# Side-chain swaps in an antibody Fv against PqqD

The surface covered by this antibody Fv combines strands, helices and connecting loops, with hydrophobic side chains set among charged ones. It belongs to the target, the pyrroloquinoline quinone biosynthesis peptide chaperone PqqD from Spiribacter. All structures and binding outcomes here are computed predictions, not measurements.

Target: MNGDVRVRLSAGMRLQWETAQSAYVMLYPEGMIKLNEPAGEILSRCDGRTVDALIGDLQQAFPRADLTADVITFLEEADSKGWLRTTKGEDDGY

Starting design: VH: EVQLQESGTELVKPGASVKISCKASGYRYRLGESHWVKQRPEQGLEWIGYIMPVNGKTKYNEKFKVKATLTADQSSSTAYMQLNSLTSEDSAVYFCKRIPLVVDLESYWGQGTTLTVSS VL: DIELTQSPSSLSASLGGKVTITCKASQDVNGFVGWYQHKPGKGPRLLIHYASSLLPGIPSRFRGSGSGRDYSFSISNLEGGDIATYYCLQELGGYTFGGGTKLEIK

A model of the two together, with the target as the first chain:
Amino acid sequence: MNGDVRVRLSAGMRLQWETAQSAYVMLYPEGMIKLNEPAGEILSRCDGRTVDALIGDLQQAFPRADLTADVITFLEEADSKGWLRTTKGEDDGY
Amino acid sequence: EVQLQESGTELVKPGASVKISCKASGYRYRLGESHWVKQRPEQGLEWIGYIMPVNGKTKYNEKFKVKATLTADQSSSTAYMQLNSLTSEDSAVYFCKRIPLVVDLESYWGQGTTLTVSS
Amino acid sequence: DIELTQSPSSLSASLGGKVTITCKASQDVNGFVGWYQHKPGKGPRLLIHYASSLLPGIPSRFRGSGSGRDYSFSISNLEGGDIATYYCLQELGGYTFGGGTKLEIK
């Protein structure tokens, strides 16, 4: 997955913090699933920004770790599960 | 695929400490959770706690907060559990469980480590 | 911590029969209950997640249901391979196993 690809949650999917559960959950039309904490932090940034911008934001929050390969691998797995909508973002990138 | 290899069977004396390891194969080690479960035949399964290797964050079952210390080594993809002040109640099979992404759908289990505490 | 009260602690049933196991949580767990099968010498195997959803490859004779604090699990058309100890697990506020149910088939 290239750094200029834009990522957004698939239509009908919602990421939500559940206070009673102290966890991120993903809501989809047929149910919900609990995410581990890193998955929630990555998916909360899938708002149409590029992969590079997403990694940059995570690296500011976790400055002592290079997470590039881990995040790219995670996004590819989430995309393969149908959780993401991706676009090849060469347009204007606003 | 994730595969987990636990350290071998341990025989230890009361009062000692032991460090059990769980080595994961797979390049996604840092973003997962490593969990530990105690199994005794008459007491069933008990969750001990977890660690996230990415930042070292831990969460413990209150029952095990003093007994267990969880650590992880990202460079070797290995999670560790140290058990302190061992008694016969600590004799059990200890499983590591790995959750690389989604809690319910992608869990992997180690083969179990048998700990025997005897004088 | 959230406690799970699993009943019964043991069951004996005939081949081809049906058994039902219940699990009551000390507070609402919003469907975050899984059901595990544990056979001696092997790691636990997840059968059902989110109260009622079967894992891939699990036969439909395994069934889970429930909401809130009250959950149940059943096995229909019992086979000899179903001899195991079964556990409920809540996965929301920490992780808590029920006490387990040892199933024997006679």
């Amino acid at each position: 997955m290239n750094g200029d690809v834009r990522v957004r949650l698939s239509a009908g999917m919602r990421l939500q913090w559940e206070t009673a559960q102290s966890a991120y959950v993903m809501l989809y039309p047929e149910g919900m699933i609990k995410l581990n904490e890193p998955a929630g932090e990555i998916l909360s940034r899938c708002d149409g920004r590029t992969v590079d911008a997403l990694i940059g934001d995570l690296q500011q929050a976790f400055p002592r770790a290079d997470l590039t390969a881990d995040v790219i691998t995670f996004l590819e797995e989430a995309d393969s599960k149908g959780w993401l909508r991706t676009t090849k973002g060469e347009d204007d990138g606003y | 695929e994730v595969q987990l290899q636990e350290s071998g069977t341990e025989l230890v004396k009361p009062g000692a400490s032991v460090k059990i390891s769980c080595k994961a194969s797979g390049y996604r080690y840092r973003l997962g959770e490593s969990h530990w479960v105690k199994q005794r035949p008459e007491q069933g399964l008990e969750w001990i706690g977890y660690i996230m290797p990415v930042n070292g964050k831990t969460k413990y079952n209150e029952k095990f907060k003093v007994k267990a210390t969880l650590t992880a080594d990202q460079s070797s993809s290995t999670a560790y559990m140290q058990l302190n002040s061992l008694t016969s109640e600590d004799s059990a099979v200890y499983f590591c469980k790995r959750i690389p992404l989604v809690v319910d759908l992608e869990s992997y289990w180690g083969q179990g480590t048998t700990l025997t505490v005897s004088s | 911590d959230i406690e799970l009260t699993q009943s019964p602690s043991s069951l004996s049933a005939s081949l081809g029969g049906k058994v039902t196991i219940t699990c009551k949580a000390s507070q609402d767990v919003n469907g975050f209950v899984g059901w595990y099968q544990h056979k001696p010498g092997k790691g636990p195997r997840l059968l059902i997640h989110y109260a009622s959803s079967l894992l891939p490859g699990i036969p439909s004779r395994f069934r889970g249901s429930g909401s809130g604090r009250d959950y149940s699990f059943s096995i229909s058309n019992l086979e000899g391979g179903d001899i195991a100890t079964y556990y409920c697990l809540q996965e929301l506020g920490g992780y808590t196993f029920g006490g387990g149910t040892k199933l024997e088939i006679k």

Numbering is sequential along each chain, and antibody residues are marked heavy or light. Each variant is compared with its parent, the best design so far.

1. Heavy E33N with light N30V is predicted to impair binding. In the parent, heavy E33 rests against target N36, while light N30 has no stable contact. The variant cannot be placed reliably, so the cause is unresolved.

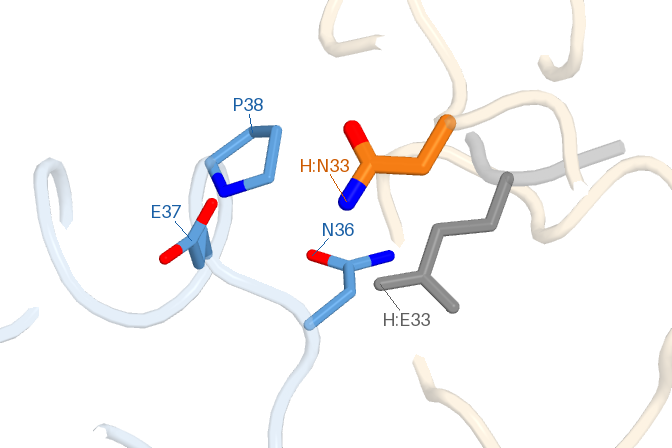
Heavy E33N near target N36, E37 and P38, with the old side chain gray, the new one orange and target residues blue. The close-ups each come from a single predicted structure, whose polar contacts are dashed; only those that persist from model to model count as bonds in the text.

2. Heavy V102G with light F32W is predicted to improve binding, and both swaps carry forward. Heavy G102 gives up valine's packing on target I33 and W83 but forms a backbone-to-backbone hydrogen bond with target N36, perhaps because glycine allows a closer approach. Light W32 presents a larger ring to the same target residues, Q21, V25, M32 and K34. Light H49 also gains a hydrogen bond to the target M32 backbone. Neither swap can be credited alone.

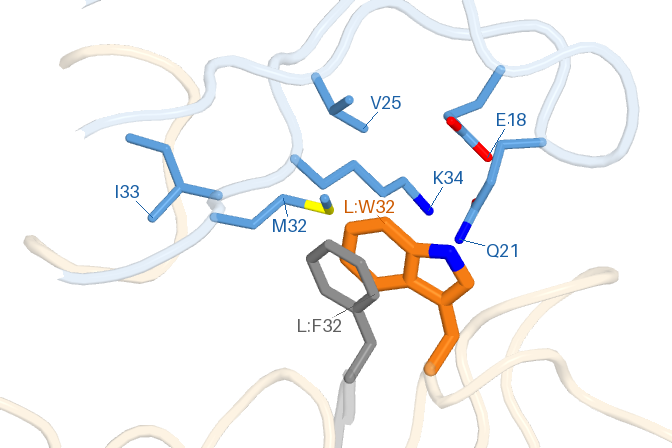
Light F32W beside target Q21, V25, M32 and K34.

3. Heavy Y29E/L101E with light S53R/L92M is expected to hurt substantially. In the parent, heavy Y29 lies against target T73 and F74, and heavy L101 against target F74 and E77. Light S53 grazes target E30 and G31, and light L92 covers target A20 and Q21. No dependable pose emerges, but two new carboxylates plausibly suit the hydrophobic and acidic helix face poorly.

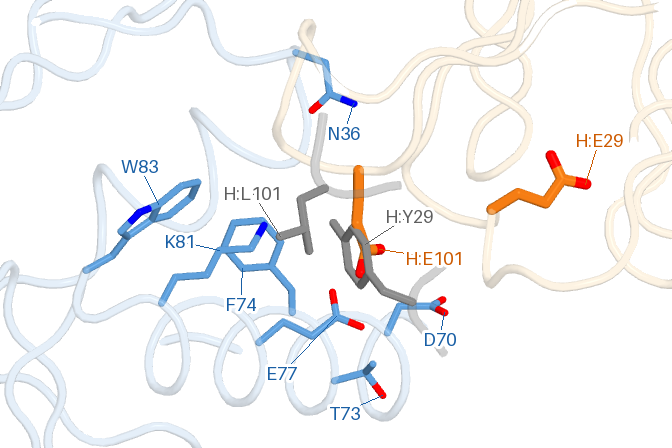
Heavy Y29E/L101E near target T73, F74 and E77.

4. Combining heavy V103E with light W32F/L92S/Y95I is predicted to impair binding. Heavy E103 exchanges contact with target L35 for a salt bridge to target K81. Light F32 misses target V25, light S92 only brushes target A20 and Q21, and light I95 loses tyrosine's hydrogen bond to target K34. These losses appear to outweigh the salt bridge and other new heavy-chain contacts.

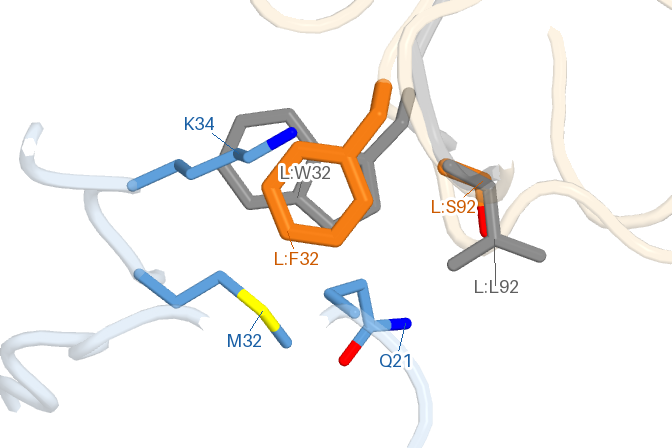
Light W32F/L92S near target Q21, M32 and K34, with the parent laid onto the new pose.

5. Heavy V103Y with light E91H is expected to make little difference, and the parent stays. Heavy Y103 keeps target I33 and L35 but leaves target W83. Light H91 loses a backbone hydrogen bond to target Q21, while keeping the one to target K34 and adding packing there. Gains and losses may cancel.

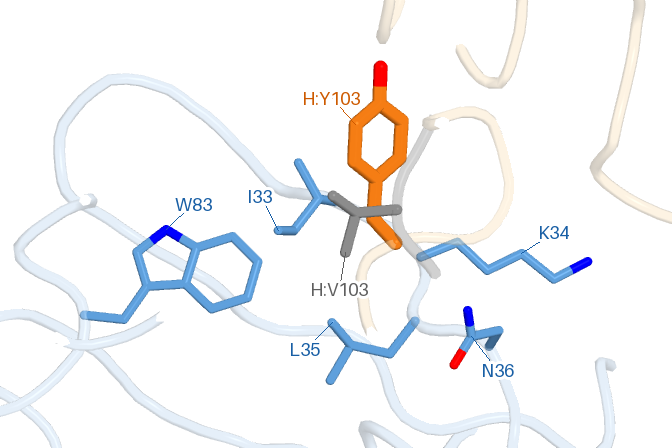
Heavy V103Y beside target I33, L35 and W83.

6. Heavy Y29S/M52L with light L92Y/G93I is expected to help, and this variant becomes the parent. Heavy S29 abandons target T73 and F74, while heavy L52 still meets target P38. Light Y92 retains target A20 and Q21, and light I93 just reaches target A20. Light W32 adds target I33, although light H49 loses its bond to target M32. The contacts do not clearly explain the gain.

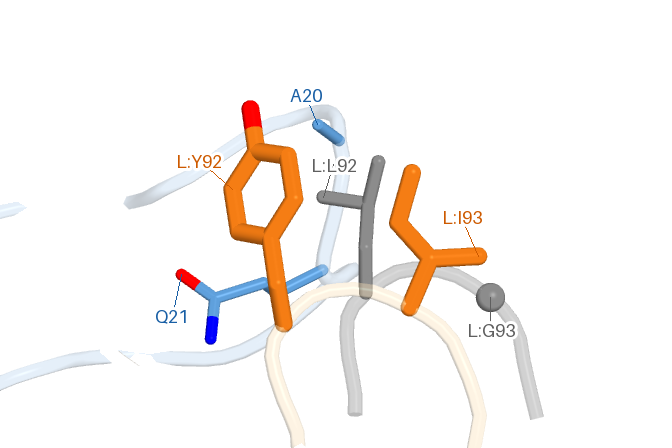
Light L92Y/G93I beside target A20 and Q21.

7. Heavy R30L/E33D/L101Q/V103T is predicted to improve binding, and all four swaps are kept. Heavy L30 trades a salt bridge with target D70 for a backbone hydrogen bond to it and packing on target L67. The shorter heavy D33 hydrogen-bonds to target N36, which glutamate only skimmed. Heavy Q101 retains target F74 and E77 but not K81, and heavy T103 retains only target I33. Nearby, heavy L105 gains target W83. A better fit around target N36 and L67 may underlie the improvement.

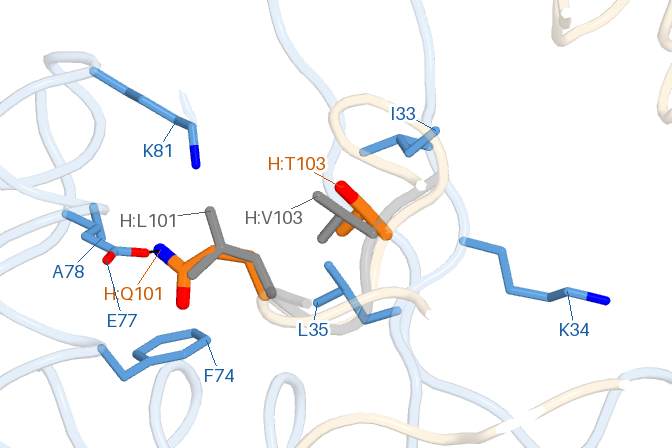
Heavy L101Q/V103T near target I33, F74, E77 and K81.

8. Heavy S29H/L30R/Q101K with light W32K is predicted to impair binding severely. Light K32 keeps only target Q21 from tryptophan's broad footprint and brings a positive charge near target K34. Heavy K101 loses target F74, heavy R30 regains its salt bridge but loses target L67, and heavy H29 makes no lasting contact. Lost hydrophobic packing on both chains is a likely cause.

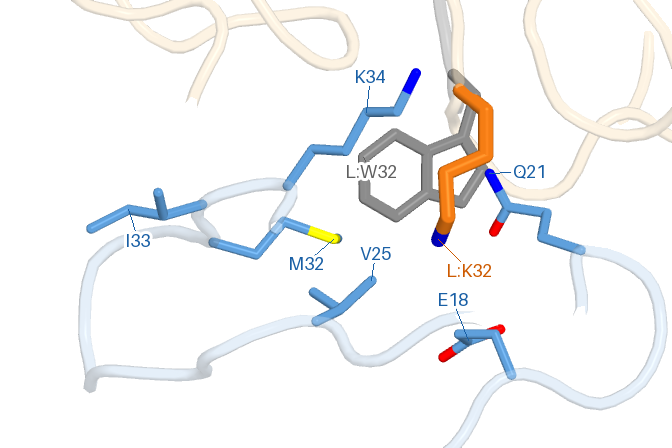
Light W32K beside target Q21, V25, M32, I33 and K34.

9. Heavy S29N/L31Y/Q101H/T103Y is expected to hurt greatly. Heavy Y31 and H101 both lose target F74, heavy L30 and V54 lose target L67, and heavy N29 stays clear of the target. Heavy Y103 adds target L35, K81 and W83, without rescuing the variant. One possibility is that tyrosine at heavy 31 is too bulky and displaces its loop.

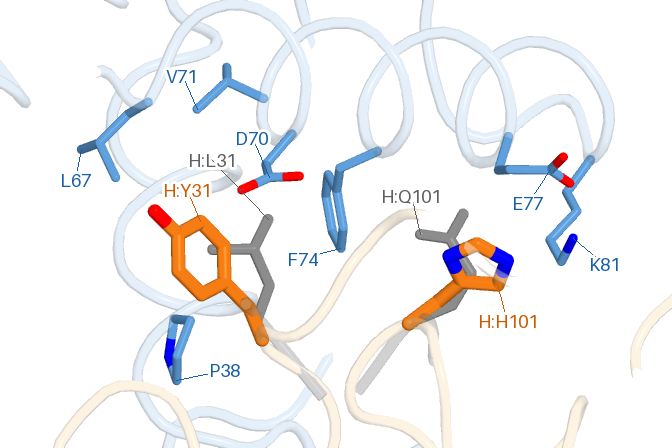
Heavy L31Y/Q101H near target P38, D70, F74 and E77.

10. The pair heavy G102Y/L105F is predicted to impair binding. Heavy Y102 spreads over target I33, L35, F74, K81 and W83, but the backbone bond to target N36 disappears. Heavy F105 leaves target I33 and W83, and heavy T103 also loses target I33. The added bulk seems to displace existing contacts more than it supplements them.

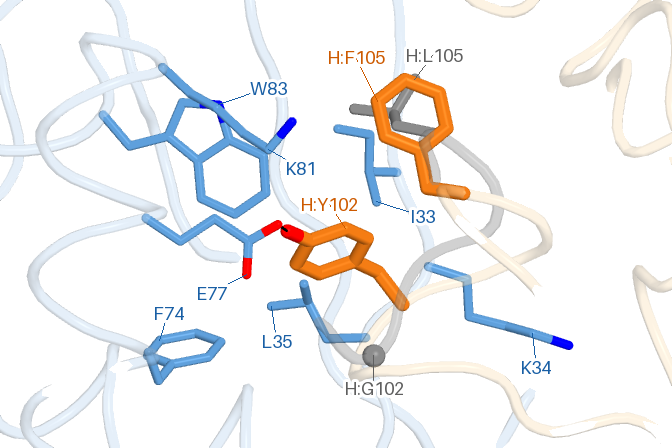
Heavy G102Y/L105F near target I33, L35, F74, K81 and W83.

11. Heavy L31K/K57R is expected to hurt by a wide margin. Heavy R57 preserves the salt bridge to target E37. Heavy K31 touches only target T73, losing the backbone bond to target N36 and packing on target P38, D70 and F74. Neighbouring heavy L30 loses its packing too. A charge at this largely nonpolar site is the likelier problem, though it is not tested alone.

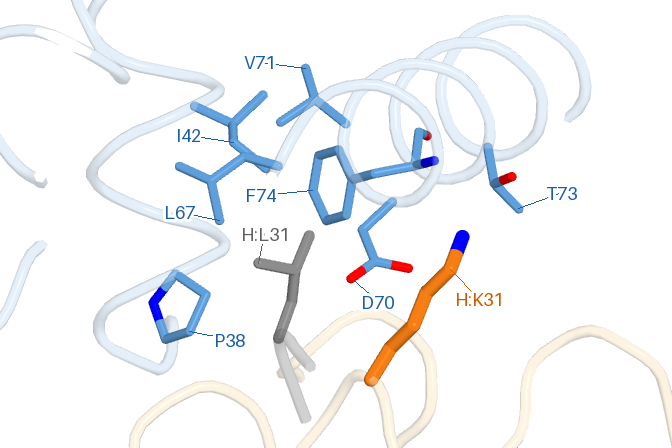
Heavy L31K near target P38, D70, T73 and F74.

12. Heavy D33N/I99L/G102S with light I93R is predicted to impair binding. Heavy S102 hydrogen-bonds to target E77 instead of the target N36 backbone. Heavy N33 keeps its bond to target N36 but no longer packs there, and heavy L99 loses a marginal contact with it. Light R93 remains peripheral. A looser hold on target N36 may outweigh a new salt bridge from heavy D104 to target K81.

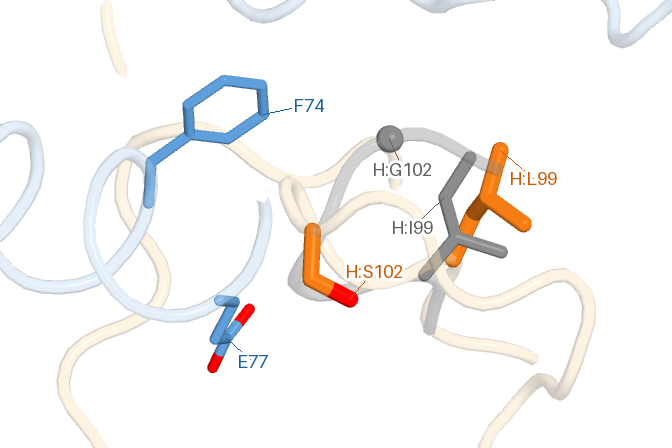
Heavy I99L/G102S with target F74 and E77, the parent laid onto the new pose.

13. Heavy L31I with light Y92H leaves predicted binding about level and is not adopted. Heavy I31 preserves leucine's contacts and adds target I42, suggesting that either branched aliphatic side chain fits. Light H92 has only a faint hold on target A20 and Q21, which may offset any gain.

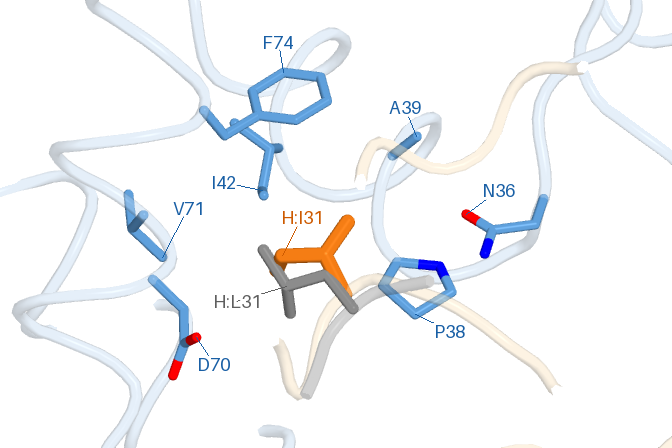
Heavy L31I among target N36, P38, I42, D70 and F74.

14. Heavy S29A/L52D/D104L with light E91I is expected to hurt severely. The parent's light E91 makes backbone hydrogen bonds to target Q21 and K34 and a salt bridge to the latter. Heavy L52 sits on target P38, while heavy S29 and D104 hardly reach the target. The variant has no trustworthy pose, but isoleucine cannot form the salt bridge, and aspartate is probably a poor partner for proline's nonpolar ring.

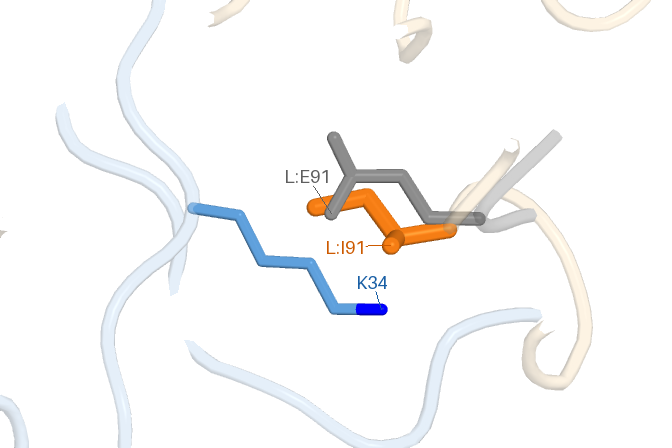
Light E91I beside target K34.

15. Heavy R28T/L30K/I99D/Q101N is predicted to be roughly neutral, so the parent stays. Heavy T28 loses the salt bridge to target D70, but heavy K30 supplies one while retaining leucine's contacts, which may compensate. The shorter heavy N101 only grazes target F74 and E77, and heavy D99 has no stable contact.

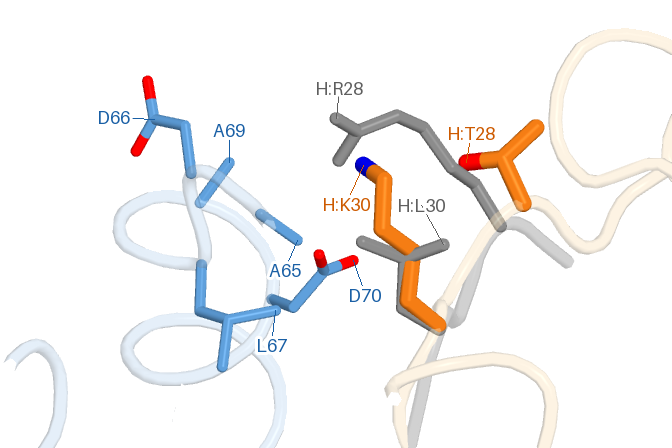
Heavy R28T/L30K near target D66, L67 and D70.

16. Heavy D104S with light W32L is expected to hurt. Heavy S104 remains marginal, like the aspartate it replaces. Light L32 touches only target M32, losing the hydrogen bond to target Q21 and packing on target Q21, V25, I33 and K34. Hydrophobicity alone appears insufficient here without a broad ring.

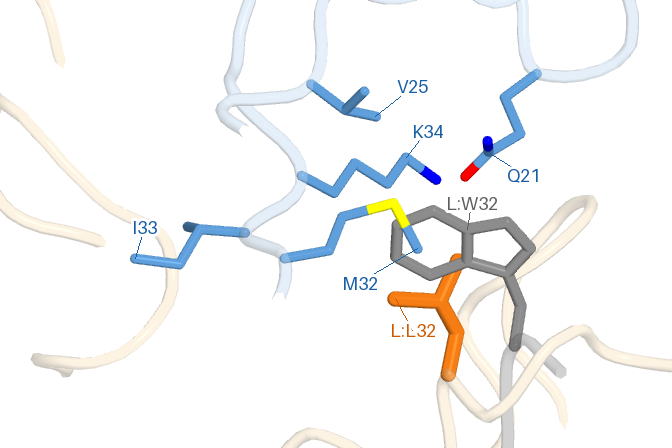
Light W32L beside target Q21, V25, M32, I33 and K34.

The best design is variant 7, predicted to bind far better than the start, with a confidently modelled interface. It carries heavy Y29S/R30L/E33D/M52L/L101Q/V102G/V103T and light F32W/L92Y/G93I.

Final design: VH: EVQLQESGTELVKPGASVKISCKASGYRSLLGDSHWVKQRPEQGLEWIGYILPVNGKTKYNEKFKVKATLTADQSSSTAYMQLNSLTSEDSAVYFCKRIPQGTDLESYWGQGTTLTVSS VL: DIELTQSPSSLSASLGGKVTITCKASQDVNGWVGWYQHKPGKGPRLLIHYASSLLPGIPSRFRGSGSGRDYSFSISNLEGGDIATYYCLQEYIGYTFGGGTKLEIK

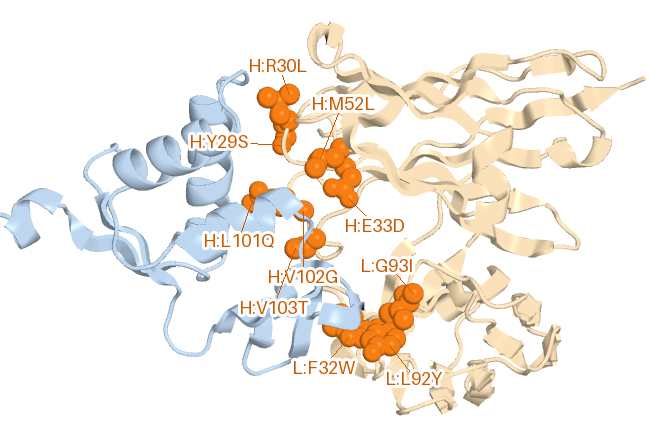
The final complex, with the target pale blue, the binder pale orange and side chains that differ from the start as orange spheres.

Because every variant combines swaps, preferences at single positions are inferred. Over the target's strands, the predictions favor tryptophan at light 32, spanning target Q21, V25 and M32 to K34. Light 91 suits glutamate or histidine beside target K34, and light Y92 covers target A20 and Q21. Around target N36, they favor glycine at heavy 102 and aspartate at heavy 33, with heavy L105 nearby on target I33 and W83.

Against the helices, they favor leucine or isoleucine at heavy 31, leucine or lysine at heavy 30 to reach target L67, and a nonpolar heavy 52 on target P38. Basic residues pair with target E37 and D70. The predictions disfavor lysine or tyrosine at heavy 31, charge at heavy 101, replacing heavy G102 and shrinking light W32. In these models, a new salt bridge does not make up for widespread loss of packing.